The surface this binder covers is a patchwork of charge on a helical target. Acidic side chains sit beside arginines and histidines, with a few small nonpolar footholds between them. The target is an HTH araC/xylS-type domain-containing protein from Actinomycetota, and domains of this family typically bind DNA. The binder is a 67-residue minibinder. Every structure and every outcome below is computed, not measured, so whether any of these designs really binds is unknown.

Target sequence: MRPTTNERREDLLREALEIMHAEHGTPLELDDIARRIATSRRHLQRVFRELHGEPFRTALTHIRLDRAAELLAEPSPVKIREVARRVGYQEPAQFAKAFRRRHGLVPSEYRERATASVSA

Starting binder sequence: NPFEGMSPAGRRRYRRRARSYFKYYAYLIISRMRSRVSRLARNGADPELVIELYALINELAREVRRQ

Backbone model:
């Protein structure tokens, strides 16, 4: 029995987000994702707008910055610049601005507080 | 019984899909929790509370990633 239209749309969004979580560190484009999951760009845009509630670009930004928060909380000597590169930002200054907008703290302050709590 | 009459390959596909759905919903919830904590931080919440909330969220995110 084939899935309903809503089940198909949920599957597309799930598959798209799975790719994004796995590959957020690359120059990932909506067109490439649509092709890989066998749908059109227009249909996938509609799925993000209607089911996810935010555009693809915004969703990718959130995934990148949330992963950055995870990396910064690890007791690791990885430089802020390298964290930015790993989550797909070319420019450290743009990363820091976006990170602060998303998480309320600049990356260095976030790391300092997150790793200080490990001793507690 | 969702496994009744299902081949080994069918069972693997079912489990992979179930795990993918779990991660999908878990990441959506985690993302919303981070947004809420960020709002608390910007609105002047106690820094100690903010850090504890981020630590909990990060622990959940690491667990979800392992699945």

Two binder helices do the touching. On helix 1, R17 and Y21 reach the target's D11, S20 hydrogen-bonds to R14 and E18, and Y24 packs on L13, R14 and L17. Farther along, Y27 meets H21, R34 pairs with E70, and S31, S35 and S38 hydrogen-bond to R102. On helix 2, I51 lies against R113, Y54 against Y110, and N58, A61 and R65 gather around E70.

Each round makes one or more swaps in the parent, the best design so far. A swap that improves the prediction is kept; otherwise the parent stays as it is.

## Round 1: I51A

Does helix 2 need a large nonpolar side chain at binder position 51, beside the target's R113? With I51A, predicted affinity increases. The original isoleucine packs on R113, and the smaller alanine still does. The contact is kept rather than improved, so the contacts alone do not explain the gain. The parent now carries A51.

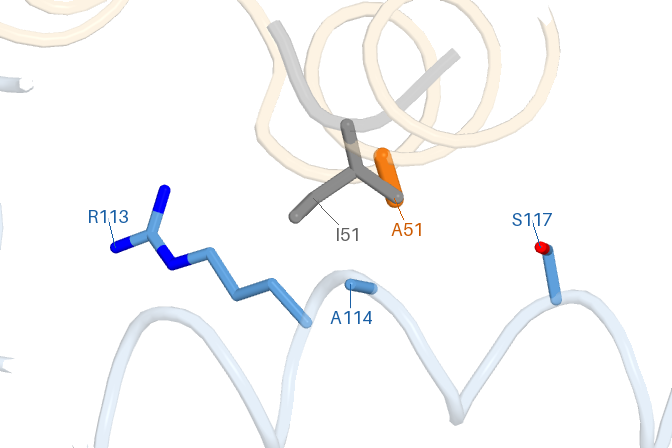
Close-up of I51A near target residues R113, A114 and S117, with the old side chain in gray, the new one in orange and the target in blue. Each close-up shows one of several predicted models, with close polar atoms joined by dashes; a bond that most other predictions lack is treated as absent in the text.

## Round 2: A61V

A61, on helix 2, packs on the target's E70. What if it grows slightly, to valine? A61V underperforms the parent in silico by a wide margin. Alanine's contact with E70 is no longer modelled with confidence once valine takes its place. Both side chains are nonpolar, so the added size may be what this spot cannot accommodate. The parent keeps A61.

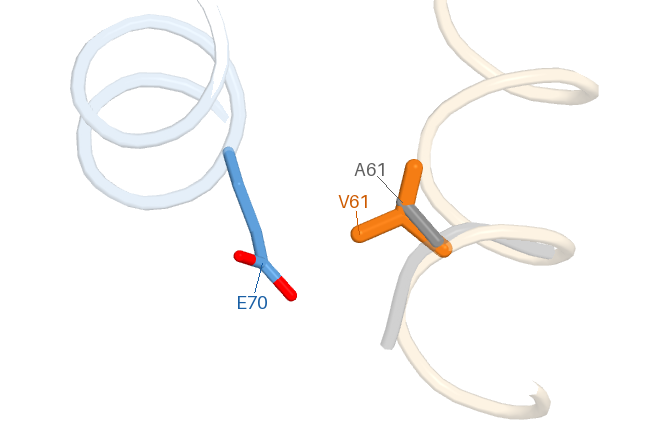
Close-up of A61V beside target residue E70.

## Round 3: R65G

How much rests on the long, charged side chain of R65, near the end of helix 2? The swap is R65G, and predicted affinity decreases sharply. In the parent, R65 forms a salt bridge with the target's E70 and packs on R67, despite sharing that residue's positive charge. Glycine has no side chain to do either job, and the model finds no reliable placement for it. Losing the charge partner for E70 is a likely cause. R65 stays.

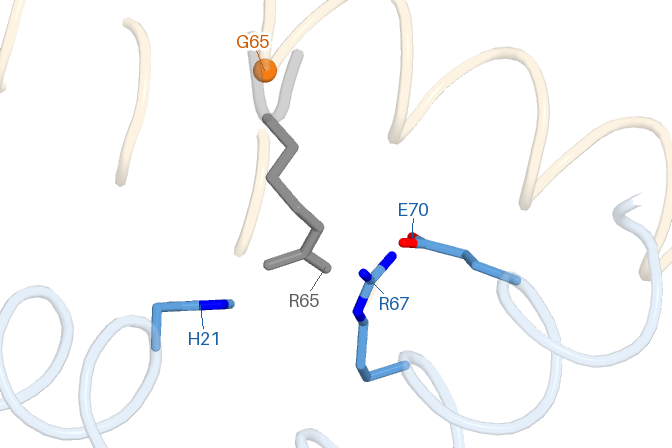
Close-up of R65G with target residues H21, R67 and E70.

## Round 4: A55E

Could a position at the margin of the interface do more? A55, on helix 2, becomes glutamate in A55E, and the new design underperforms the parent in silico. Alanine only grazes the target's S117, while glutamate makes no lasting contact at all. The longer, charged side chain appears to find no partner here. A55 is retained.

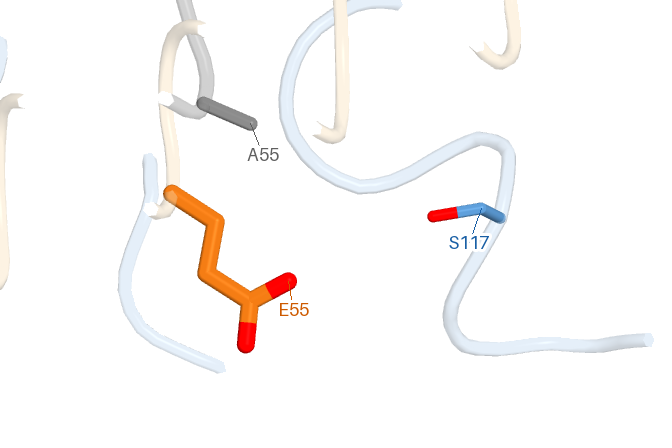
Close-up of A55E near target residue S117.

## Round 5: Y24F

Does the hydroxyl of Y24 matter, in the middle of helix 1? Y24F removes it and keeps the ring, and predicted affinity decreases. Yet phenylalanine packs on the same three target residues as tyrosine did: L13, R14 and L17. No hydrogen bond from Y24 is modelled in the parent, so the contacts do not account for the loss. The parent keeps Y24.

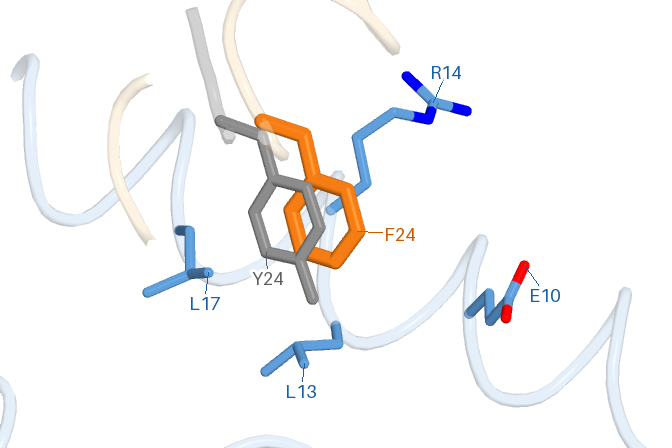
Close-up of Y24F against target residues E10, L13, R14 and L17.

## Round 6: Y24V

And if the whole ring goes, at the same position? Y24V leaves predicted affinity about where it was. Valine packs on R14, L17 and E18, giving up L13. Elsewhere, the backbone of S31 gains a hydrogen bond to the target's R102, while Y25 loses one to E10. These gains and losses may roughly cancel. Together with the previous round, this suggests that an aromatic ring at 24 is not strictly required, though neither replacement improves on tyrosine. Y24 remains.

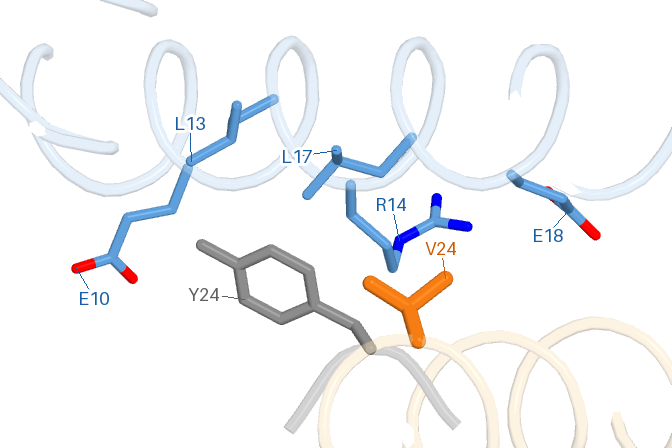
Close-up of Y24V with target residues E10, L13, R14, L17 and E18.

## Round 7: A55L

If glutamate does not suit position 55, would a nonpolar side chain? A55L underperforms the parent in silico, and by a large margin. The alanine it replaces merely brushes S117, and leucine has no dependable modelled position against the target. Since glutamate also does worse here, a plausible reading is that this site has little room for anything bigger than alanine. The parent still holds A55.

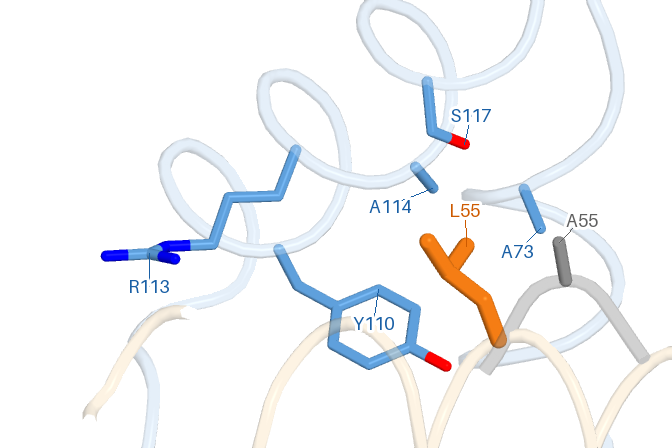
Close-up of A55L near target residues A73, Y110, R113, A114 and S117.

## Round 8: R65T

Can a short polar side chain stand in for R65? The swap is R65T, and the answer is a large drop in predicted affinity. Arginine's salt bridge with E70 and its packing on R67 give way to a threonine the model cannot place with confidence. Threonine is uncharged and much shorter, so it cannot replace the salt bridge, which fits the result for glycine too. R65 stays again.

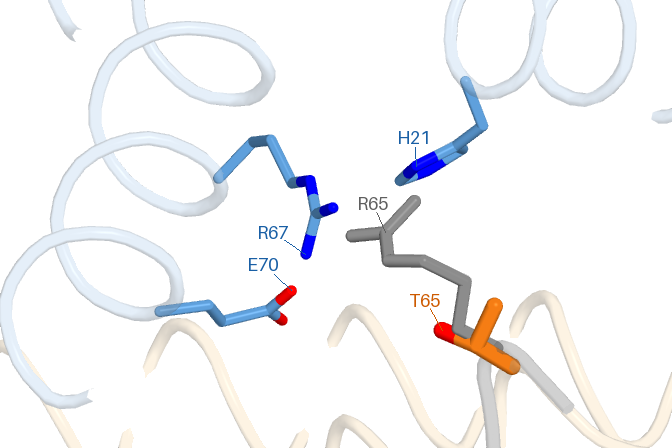
Close-up of R65T with target residues H21, R67 and E70.

## Round 9: R34Y

R34, on helix 1, has its own salt bridge with E70. What happens if that charge is traded for an aromatic ring? R34Y outperforms the parent in silico by a wide margin. The arginine packs on D66 as well as pairing with E70; the tyrosine keeps D66 and adds packing on A69 and H103. Two hydrogen bonds also appear elsewhere, from the backbone of S31 to R102 and from the side chain of R42 to the backbone of R101. The broader packing of the ring probably outweighs the lost salt bridge. The parent now carries A51 and Y34.

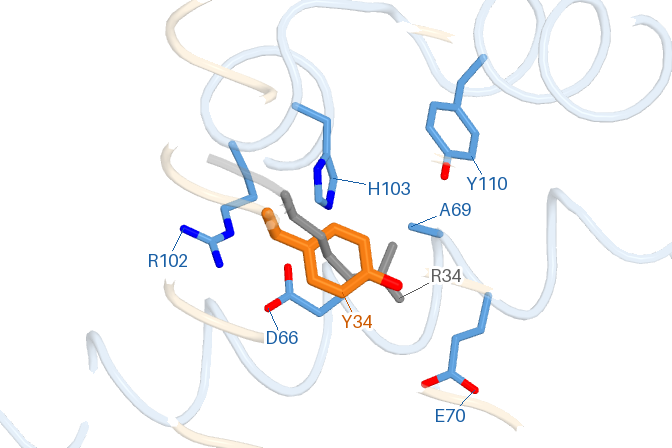
Close-up of R34Y among target residues D66, A69, E70, R102, H103 and Y110.

## Round 10: L28F + R62E

What if two lightly engaged positions change together, L28 on helix 1 and R62 on helix 2? With L28F + R62E, predicted affinity decreases greatly. L28 had only slight contact with the target's L17 and H52, and R62 with E70 and E74; neither replacement is placed reliably. Glutamate at 62 puts a negative charge near two others, which may contribute, but the pair cannot be separated here. Both swaps are dropped.

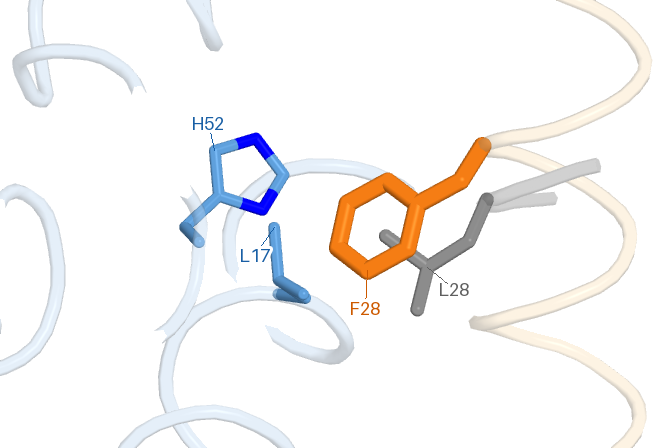
Close-up of L28F, one of the round's two swaps, near target residues L17 and H52.

## Round 11: Y27F + Y34M

Can helix 1 manage with one hydroxyl fewer at 27 and a flexible, nonaromatic side chain at 34? Y27F + Y34M underperforms the parent in silico by a wide margin. F27 still packs on H21, as Y27 did. M34 holds on to D66 and H103 but loses A69. Contacts from Y24 and Y25 to E10 disappear too, along with the S31 backbone hydrogen bond to R102. Losing the ring at 34 may matter, but the two swaps came together, so neither can be blamed alone. Y27 and Y34 stay.

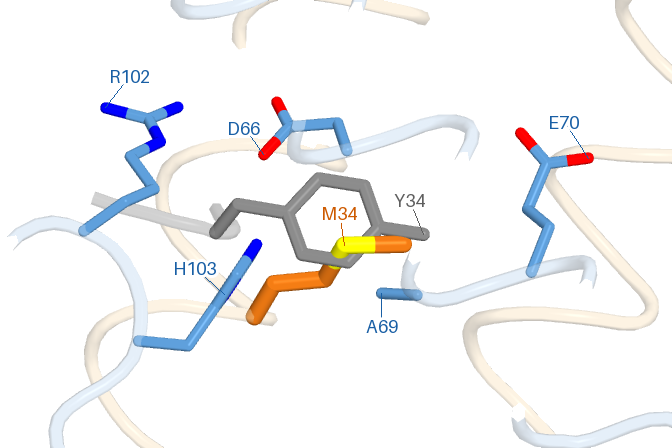
Close-up of Y34M, one of the round's two swaps, with target residues D66, A69, E70, R102 and H103.

## Round 12: R17K + N58I

What follows from changing one positive charge for another at 17, on helix 1, while making position 58, on helix 2, nonpolar? For R17K + N58I, predicted affinity increases. K17 only skims D11 and R14, where R17 had a salt bridge with D11. N58 gives up its hydrogen bond to Y110, and I58 packs on A69 and E70 instead. Y25 gains packing on E10, while Y34 loses A69 and Y54 loses its hydrogen bond to the backbone of H103. The new nonpolar packing at 58 could help, but this round does not isolate it. The parent now carries K17, Y34, A51 and I58.

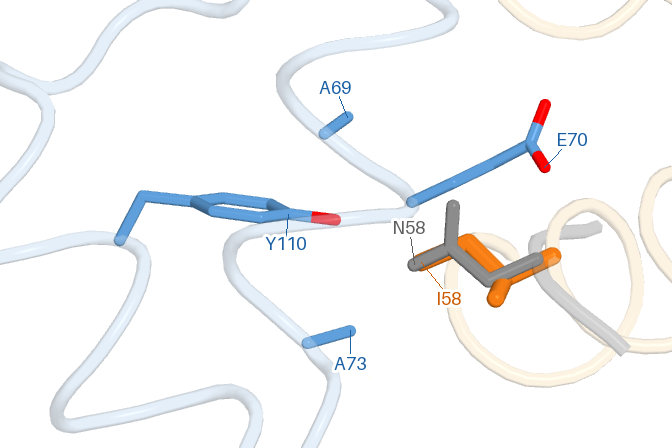
Close-up of N58I, one of the round's two swaps, near target residues A69, E70, A73 and Y110.

## Round 13: L28H

Does position 28 mind a polar ring? L28H, tested alone, leaves predicted affinity essentially unchanged. Leucine skirts L17 and H52; histidine keeps only a light touch on H52, and Y25 loses its packing on E10. With so little contact at 28 to begin with, a small effect is unsurprising. The parent keeps L28.

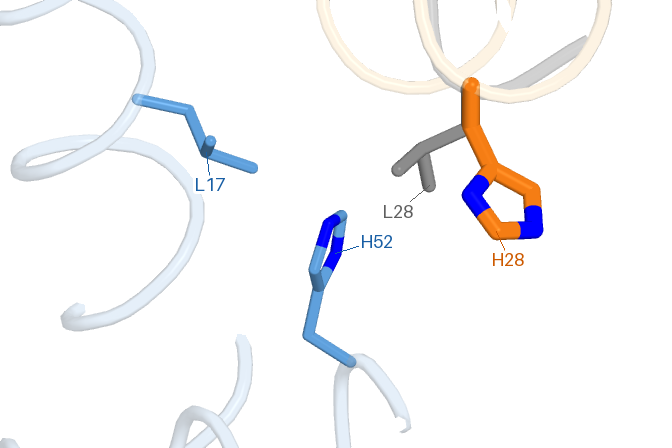
Close-up of L28H near target residues L17 and H52.

## Round 14: S20M

Would a long nonpolar side chain serve better than S20 on helix 1? With S20M, predicted affinity decreases by a large amount. Serine hydrogen-bonds to R14 and E18; methionine packs on both but forms neither bond. Y24 and Y25 also lose their packing on E10. Giving up polar bonds to two charged residues is a likely reason. S20 is kept.

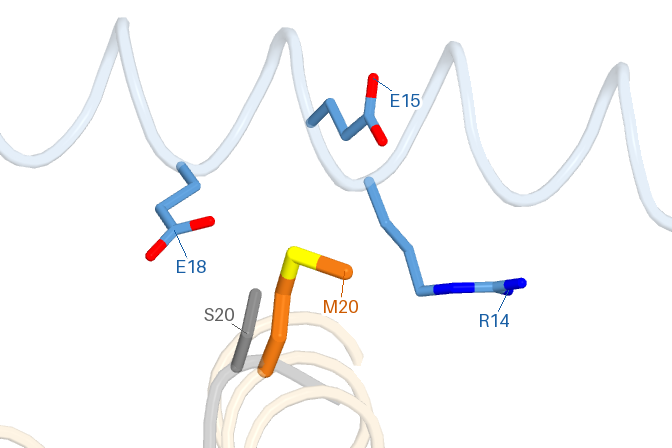
Close-up of S20M with target residues R14, E15 and E18.

## Round 15: A9E + Y25R

Can a positive charge at 25 serve E10 better than a tyrosine, with A9 becoming glutamate in the same round? A9E + Y25R performs about level with the parent in silico. Position 9 has no lasting contact before or after. Y25 hydrogen-bonds to E10 and packs on it; R25 forms a salt bridge instead, and Y24 gains a hydrogen bond to E10. One favorable way of meeting an acid seems to replace another. Neither swap is carried forward.

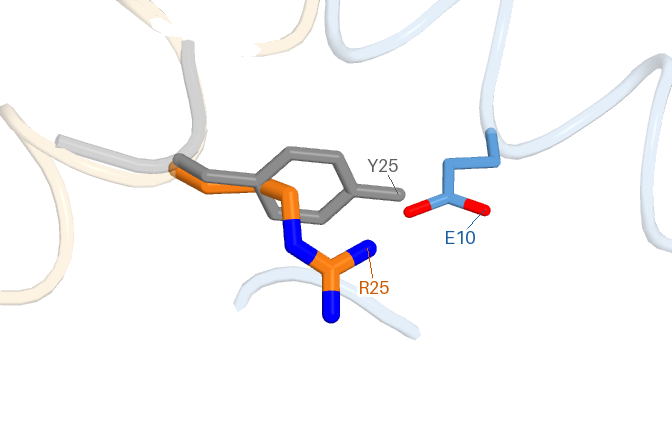
Close-up of Y25R, one of the round's two swaps, facing target residue E10.

## Round 16: I58K

With E70 so close, would a lysine at 58 do better than isoleucine? I58K underperforms the parent in silico by a wide margin. The packing of I58 on A69 and E70 is gone, and lysine has no trustworthy modelled pose. A nearby acid is evidently not enough here; the loss of a nonpolar side chain probably costs more. I58 stays.

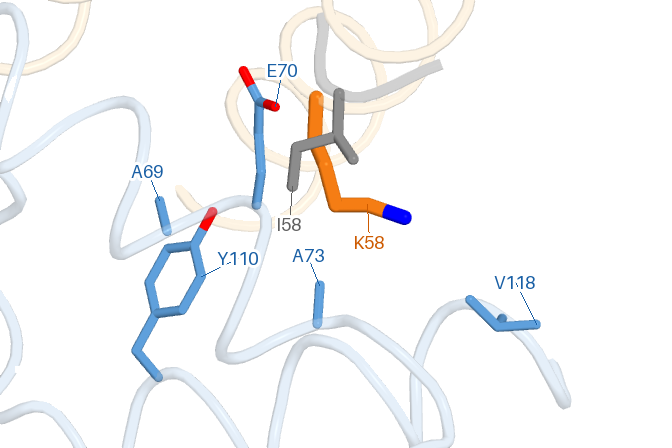
Close-up of I58K near target residues A69, E70, A73, Y110 and V118.

## The design that remains

The best design overall is the parent from round 12, with R17K, R34Y, I51A and N58I. It outperforms the starting design in silico by a wide margin, and its interface is modelled with confidence.

Final binder sequence: NPFEGMSPAGRRRYRRKARSYFKYYAYLIISRMYSRVSRLARNGADPELVAELYALIIELAREVRRQ

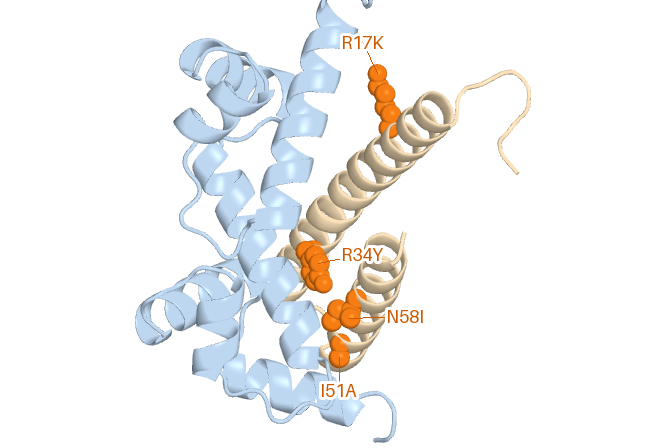
The whole final complex, with the target in pale blue, the binder in pale orange and the side chains that differ from the start as orange spheres.

## What this target wants from a binder

The predictions favor a binder that treats the acidic patches and the nonpolar footholds differently. Near R14 and E18, they favor a small hydrogen-bonding side chain, as at S20. Facing E10, tyrosine or arginine at 25 seems to serve, though arginine was tested only alongside A9E. At 24, tyrosine is the safe choice: valine matches it, while phenylalanine falls short for reasons the contacts do not show.

Around D66 and H103, tyrosine at 34 is strongly favored over arginine. Methionine looks unpromising there, but it was tested only together with Y27F. Around E70, the needs change from one position to the next: R65 should keep its long positive side chain, A61 should stay small, and 58 favors isoleucine over lysine. Isoleucine's advantage over asparagine is less certain, because it arrived with R17K.

At the margins, alanine is favored at 51 and 55, and position 28 tolerates histidine. What to avoid is extra bulk at 55 or 61, loss of the charge at 65, and the assumption that every acid on the target calls for a positive charge opposite it.